Designing a minibinder against a Dyadobacter BON domain-containing protein

A surface rich in acids and amides is hard to grip, because water already satisfies its polar groups and a binder must replace the hydrogen bonds it interrupts. This site on a BON domain-containing protein from Dyadobacter poses that problem, offering only a few nonpolar side chains among largely polar helices and loops. Every structure and every effect on binding described here is computed, not measured.

The target sequence, possibly one domain of the protein, is: MDLSQPSENAEVDSELAERVSEILHGDCLIDTAKISVRVLNRTVYLEGAVNSENERNVAFQDATNIFGVRNVVNYLTFPCPYLRGSRM

The starting design, a three-helix minibinder of 65 residues, is: SSYEERAKAVLEKFERTGSFSDEDRKFYADFEAHMKRLLKEGESEELMRLHPYYRRFREHLREAA

This is the structural model for those sequences.
Amino acid sequence: MDLSQPSENAEVDSELAERVSEILHGDCLIDTAKISVRVLNRTVYLEGAVNSENERNVAFQDATNIFGVRNVVNYLTFPCPYLRGSRM
Amino acid sequence: SSYEERAKAVLEKFERTGSFSDEDRKFYADFEAHMKRLLKEGESEELMRLHPYYRRFREHLREAA
């Protein structure tokens, strides 16, 4: 039983990663095609890319509100439209 | 906003009764369409203000199915 703590934590984290992925995939507001989810010690890491800052924020809010999640680290990127659309 | 107020009422009713009516499910479809419009229009503050209610509603619909 003593060495089962890493396995139990890894199993909990794996189940949590699946649930986070299901919640994100089920949110029609988020294009999840380029999102990768990792979980370590109930901290969720959102990696990859979305289409806008709003999608990044929605994904963060979805993840933070899942039972069992302690913290969310948002590494998602998005294109910045202002670099090409400004008068400058 | 009217979406916020109506969503609160539907969620409170669900907590008492454990069910959603056909009218509640139609409201959810309208709410989802509104959220998509806010996203497309870049209405970030309103989007993020409403999203917690939309998320709870969606989660309860999944549970009730």

At the start, the binder's second helix lies against Cys28 and Leu29 in a target loop. Its third helix follows the target helix from Asn54 to Asn65 and also reaches target Asp27. Each variant is built on, and compared with, the current lead, meaning the best design so far. All substitutions are in the binder, and target residues are labelled as such.

The first variant is p.Glu32Pro + p.Leu39Ala + p.Arg55Gly. Glu32 rests against target Cys28, Leu39 against target Leu29 and Glu55, and Arg55 hydrogen-bonds to target Asn65. The combination is predicted to destabilize the complex greatly, and no reliable binding arrangement emerges. Proline and glycine may weaken both contacting helices while alanine removes packing, but these effects cannot be separated.

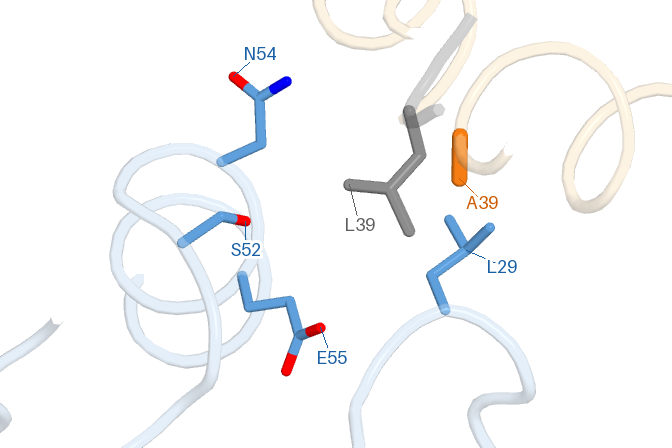
The p.Leu39Ala substitution is shown with the old side chain in gray, the new one in orange, and target Leu29, Ser52, Asn54 and Glu55 in blue. The close-ups each come from a single predicted structure, whose polar contacts are dashed; the text goes by what most predictions agree on, which may be fewer bonds.

In p.Glu32Asp + p.Glu59Gly, the residue against target Cys28 is shortened, and third-helix Glu59, which grazes target Ile23, loses its side chain. Predicted stability is about unchanged, so the starting design stays. Asp32 hardly reaches target Cys28, Lys36 leaves it, and Arg55 loses its hydrogen bond. A new bond from the Leu39 backbone to target Asn54 may compensate.

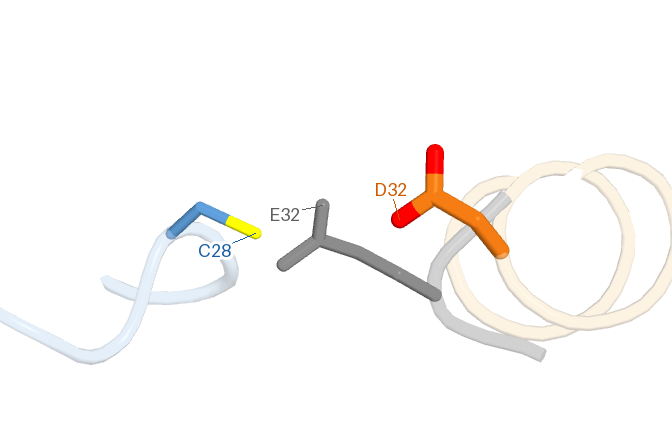
The p.Glu32Asp substitution is shown beside target Cys28.

Next comes p.Glu32Lys + p.Arg56Leu + p.His60Leu. Of the old residues, only Glu32 has a steady partner, target Cys28. This set is predicted to destabilize the complex. Lys32 keeps that contact, but His51 loses its hydrogen bond to target Asp27, a possible cause that cannot be traced to one substitution.

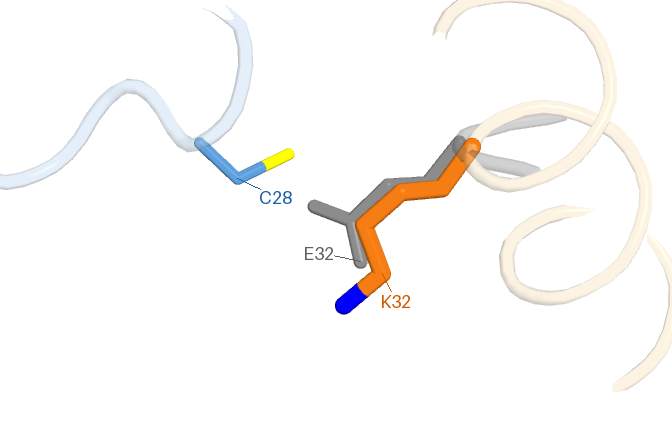
The p.Glu32Lys substitution is shown beside target Cys28.

With p.Glu32Phe + p.Leu47Phe + p.Glu59Ala, the glutamates near target Cys28 and Ile23 change along with Leu47, which lies on the third helix against target Asn54. A large destabilization is predicted. The binder has no dependable placement, perhaps because a rigid ring at position 47 crowds the interface.

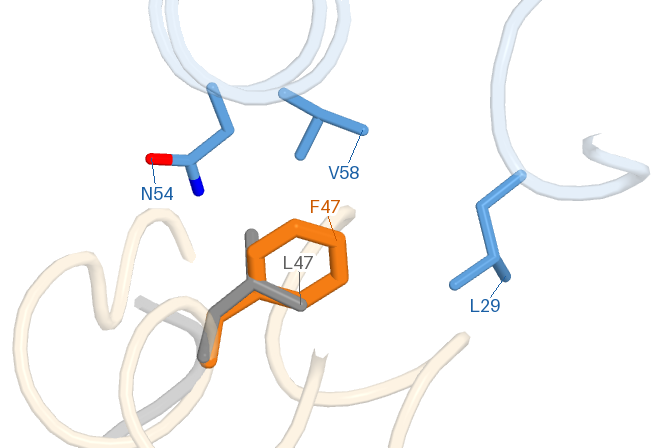
The p.Leu47Phe substitution appears with target Leu29, Asn54 and Val58.

The same positions, facing target Cys28, Asn54 and Ile23, take different side chains in p.Glu32Lys + p.Leu47Tyr + p.Glu59Val. The complex is predicted to be strongly destabilized, and its geometry is again uncertain. Lys32 has already proved compatible with a defined interface, so suspicion falls more on the ring at position 47, although Val59 may contribute.

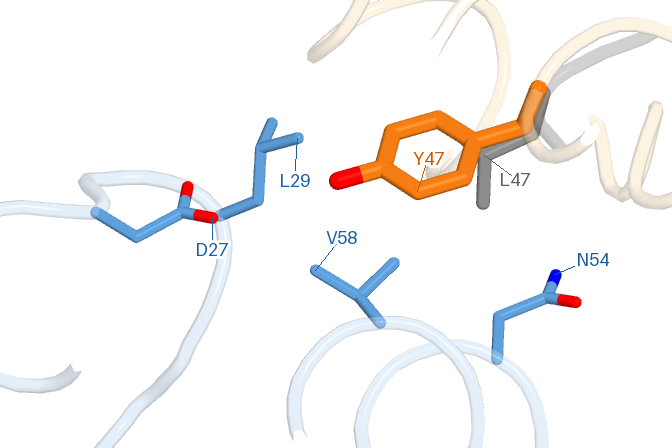
The p.Leu47Tyr substitution is overlaid on the earlier design's pose, with target Asp27, Leu29, Asn54 and Val58.

The variant p.Glu32Phe + p.Leu47Ile + p.His51Phe alters the residues against target Cys28 and Asn54, plus His51, which hydrogen-bonds to target Asp27 and Gln61 and touches target Val58. The prediction is essentially neutral, and the current lead stands. Phe32 has no steady partner, Ile47 still meets target Asn54, and Phe51 lies against target Gln61 and Asp62. Several contacts disappear, but binder Tyr54 now hydrogen-bonds to target Asp27, possibly standing in for the histidine. Since Phe32 is tolerated here, position 47 looks more likely to explain the two preceding results.

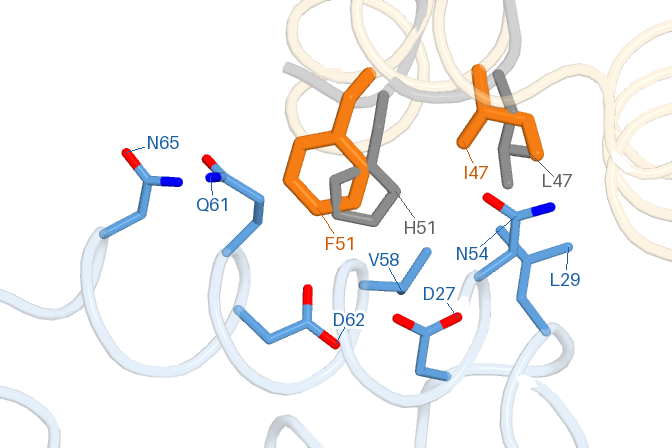
The p.His51Phe and p.Leu47Ile substitutions appear with target residues including Asp27, Asn54, Val58, Gln61 and Asp62.

In p.Lys26Arg + p.Met35Leu + p.Phe57Ile, only second-helix Met35 has a steady contact, with target Leu29. The variant is predicted to stabilize the complex and becomes the current lead. Leu35 keeps the same partner. Being less flexible than methionine, it may settle against the nonpolar loop residue at lower cost, though the other substitutions could act through the binder's fold.

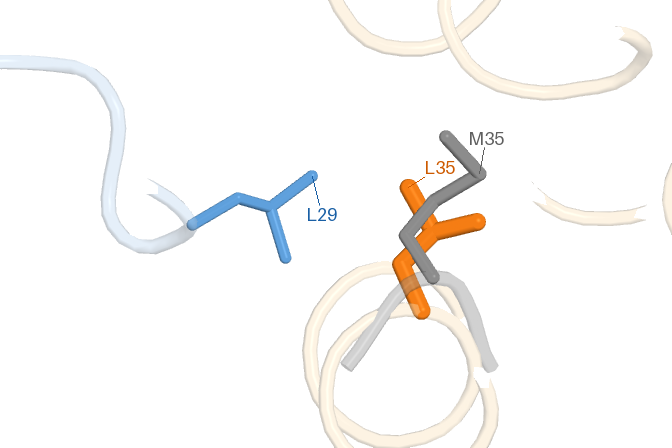
The p.Met35Leu substitution is shown beside target Leu29.

The pair p.Glu5Ala + p.Leu39Tyr changes a first-helix residue with no target partner and the leucine touching target Leu29 and Glu55. Stabilization is predicted, and both are carried forward. Tyr39 lies against target Ser52, Asn54 and Glu55, hydrogen-bonding to the serine and glutamate. Leu47 shifts from target Asn54 to Leu29, while binder Tyr54 moves from target Leu29 to Cys28 and bonds to its backbone. Tyrosine plausibly suits this polar patch because it offers both a broad ring and a hydroxyl.

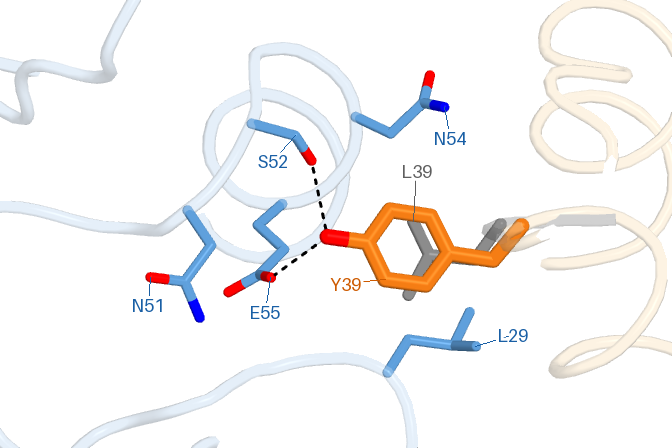
The p.Leu39Tyr substitution appears with target Leu29, Asn51, Ser52, Asn54 and Glu55.

Then p.Tyr39Ala + p.Met48Leu + p.Glu59Ile replaces that tyrosine, the methionine against target Asn57 and Val58, and the glutamate grazing target Ile23. It is predicted to destabilize the complex severely. Ala39 scarcely reaches the target, and Leu47 and Tyr54 lose their new loop contacts. Leu48 keeps target Asn57 and gains a backbone bond to target Gln61, but leaves target Val58. Lost packing and hydrogen bonds at position 39 probably contribute.

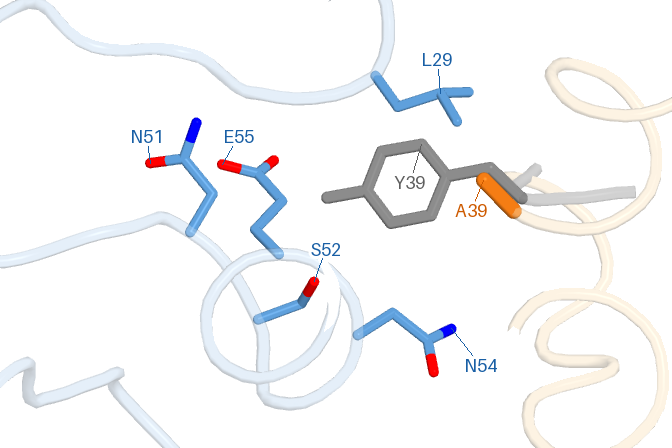
The p.Tyr39Ala substitution appears with target Leu29, Asn51, Ser52, Asn54 and Glu55.

None of the residues changed by p.Tyr3Phe + p.Glu43Ala + p.Arg56Leu, in the first helix, a loop and the third helix, steadily touches the target. Together the substitutions are predicted to stabilize the complex, and all three enter the current lead. The new side chains have no steady partners either, so the contacts do not explain the gain.

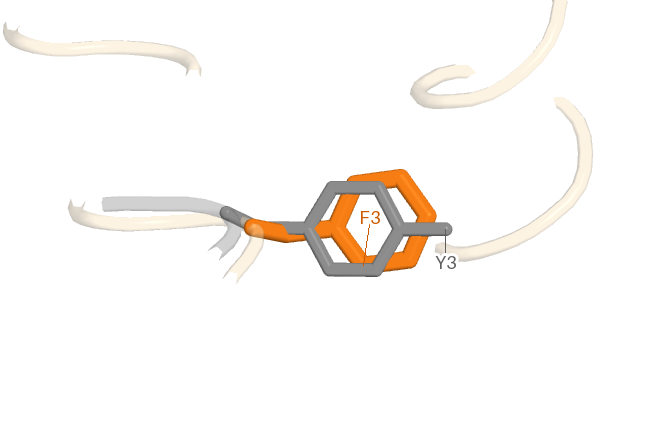
The p.Tyr3Phe substitution is shown with no target residue near enough to draw.

In p.Lys13Arg + p.His34Glu + p.Tyr39Leu, two noncontacting residues change alongside the tyrosine bonded to target Ser52 and Glu55. The predicted effect is destabilizing. Leu39 touches target Leu29 and Glu55 but cannot replace the hydroxyl's bonds, a likely cost. Leu47 also slips back to target Asn54, and Arg62 loses its contact with target Ile23.

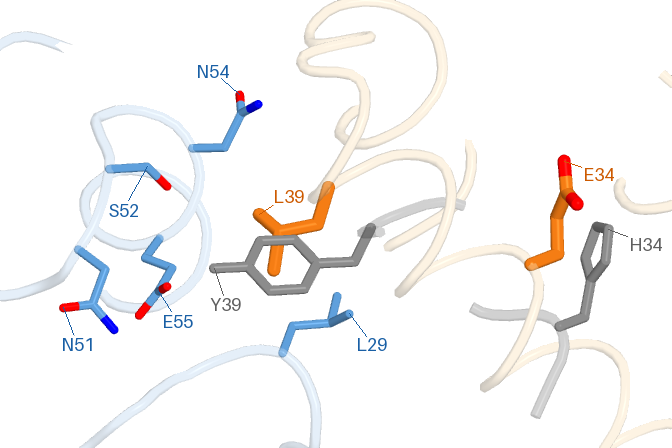
The p.Tyr39Leu and p.His34Glu substitutions appear with target Leu29, Asn51, Ser52, Asn54 and Glu55.

A related variant, p.His34Glu + p.Tyr39Leu + p.His60Ala, replaces the same tyrosine and two histidines that lack target partners. It too is predicted to destabilize the complex. Leu39 sits as before, and Arg62 again leaves target Ile23. His51 and Pro52 gain contacts with target Gln61, apparently without making up the difference.

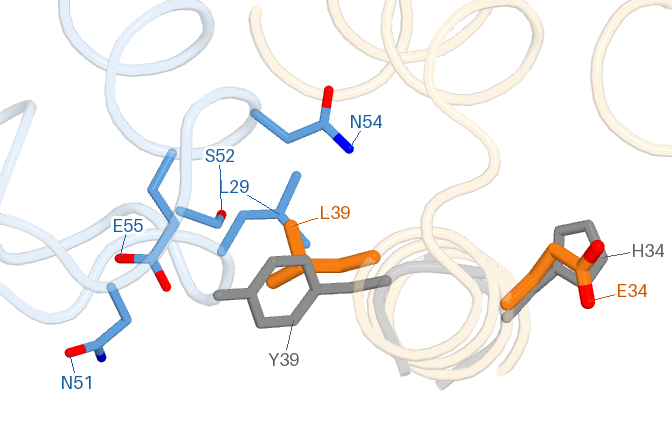
Target Leu29, Asn51, Ser52, Asn54 and Glu55 are drawn with p.Tyr39Leu and p.His34Glu.

The set p.His34Glu + p.Tyr39Leu + p.Glu59Ala repeats two of those substitutions and removes Glu59, which in the current lead forms a salt bridge with target Arg19. Predicted stability hardly moves, and the current lead is kept. Leu39 again touches target Leu29 and Glu55, while Ala59 has no steady partner. The contacts do not explain why losing both the tyrosine's bonds and the salt bridge is tolerated, although Arg62 keeps hold of target Ile23 this time.

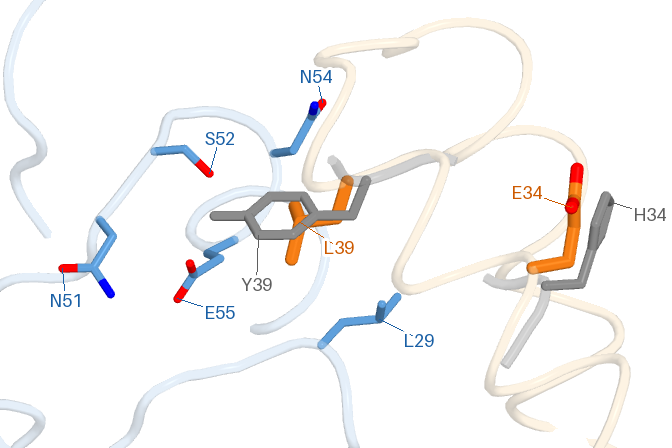
The view shows p.Tyr39Leu and p.His34Glu with target Leu29, Asn51, Ser52, Asn54 and Glu55.

Along the third helix, p.Ser44Gln + p.Arg58Tyr + p.Arg62Lys changes residues that make polar contacts. Ser44 hydrogen-bonds to target Asn54, Arg58 to the backbone of target Gly26, and Arg62 forms a salt bridge with target Glu22 while touching target Ile23. Heavy destabilization is predicted, with no trustworthy arrangement to inspect. Glutamine may be too long for the serine's place, and neither tyrosine nor lysine reproduces arginine's bonding geometry, but no single cause is isolated.

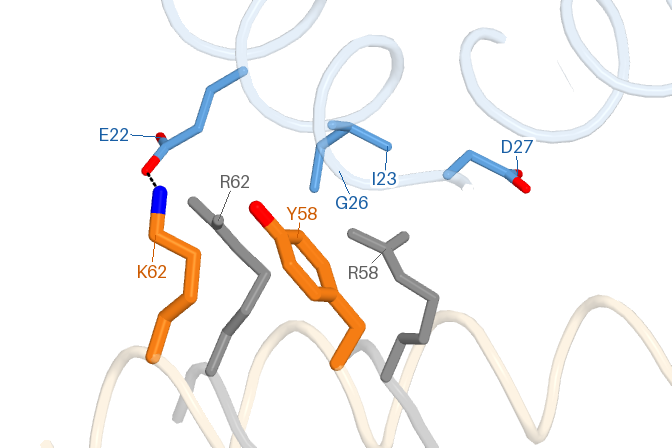
The p.Arg58Tyr and p.Arg62Lys substitutions appear with target Glu22, Ile23, Gly26 and Asp27.

With p.Ala5Glu + p.Tyr39Leu + p.Ser44Ala, noncontacting Ala5 changes together with the residues bonded to target Ser52, Glu55 and Asn54. This is predicted to destabilize the complex greatly. Leu39 meets target Leu29, Asn54 and Glu55, Ala44 only brushes target Asn54, and Leu47 and Tyr54 release target Leu29 and Cys28. Removing neighboring hydroxyls probably leaves the polar patch poorly satisfied.

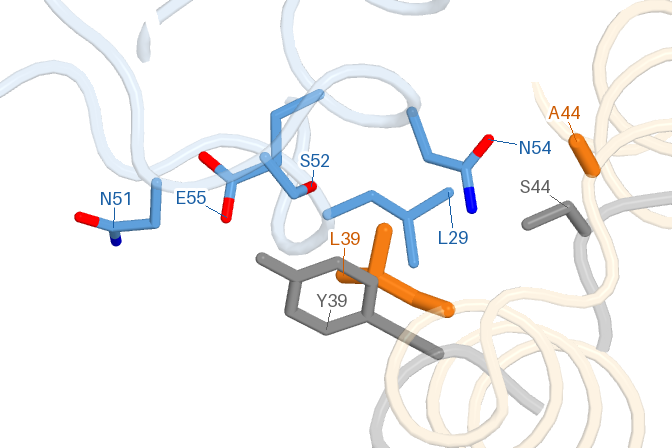
The p.Tyr39Leu and p.Ser44Ala substitutions appear with target Leu29, Asn51, Ser52, Asn54 and Glu55.

The pair p.Tyr39Leu + p.Glu63Ala replaces the tyrosine at target Ser52 and Glu55 and a glutamate with no steady partner. Here the predicted destabilization is also large. Leu39 touches target Leu29, Asn54 and Glu55, and His51 gains a bond to target Gln61, but Leu47 and Tyr54 again lose their loop contacts. Among variants that remove Tyr39, the largest penalties coincide with Tyr54 leaving target Cys28, which suggests that the cost depends partly on whether this grip survives.

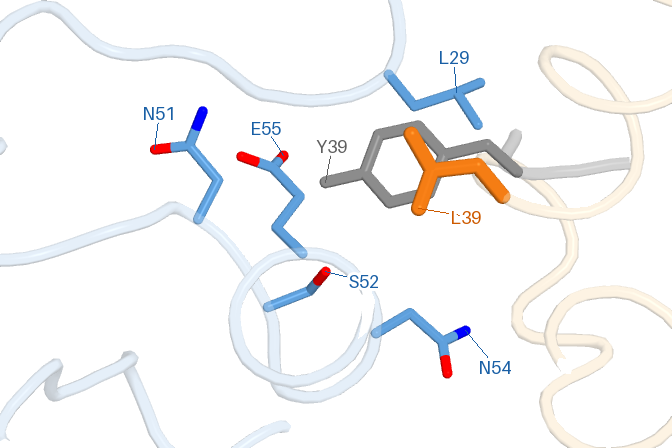
The p.Tyr39Leu substitution appears with target Leu29, Asn51, Ser52, Asn54 and Glu55.

The best design overall carries p.Tyr3Phe + p.Glu5Ala + p.Lys26Arg + p.Met35Leu + p.Leu39Tyr + p.Glu43Ala + p.Arg56Leu + p.Phe57Ile. Its interface is modelled with confidence, and the complex is predicted to be far more stable than at the start.

Its sequence is: SSFEARAKAVLEKFERTGSFSDEDRRFYADFEAHLKRLYKEGASEELMRLHPYYRLIREHLREAA

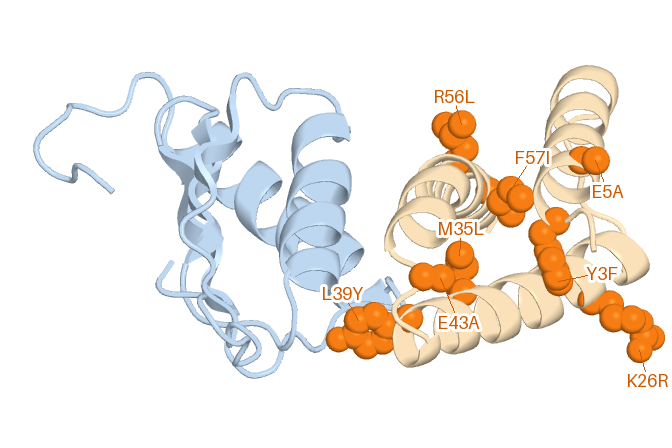
The whole final complex is shown with the target in pale blue, the binder in pale orange, and side chains that differ from the start as orange spheres.

The predictions favor a binder that holds the target's Cys28 and Leu29 loop while satisfying the polar groups around it. That means leucines at binder positions 35 and 47 against target Leu29, Tyr54 bonded to the loop backbone, Tyr39 reaching target Ser52 and Glu55, and a small hydroxyl at position 44 for target Asn54. Along the third helix, the favored design keeps Met48 against target Val58, His51 bonded to target Asp27, and arginines at 58 and 62 for target Gly26 and Glu22. Binder positions 32 and 59 appear more forgiving, and position 51 accepts phenylalanine in one setting.

The predictions generally disfavor aromatic rings at position 47, smaller nonpolar residues at 39, and proline or glycine at the main helical contacts. Because every variant combines substitutions, each of these preferences remains an inference.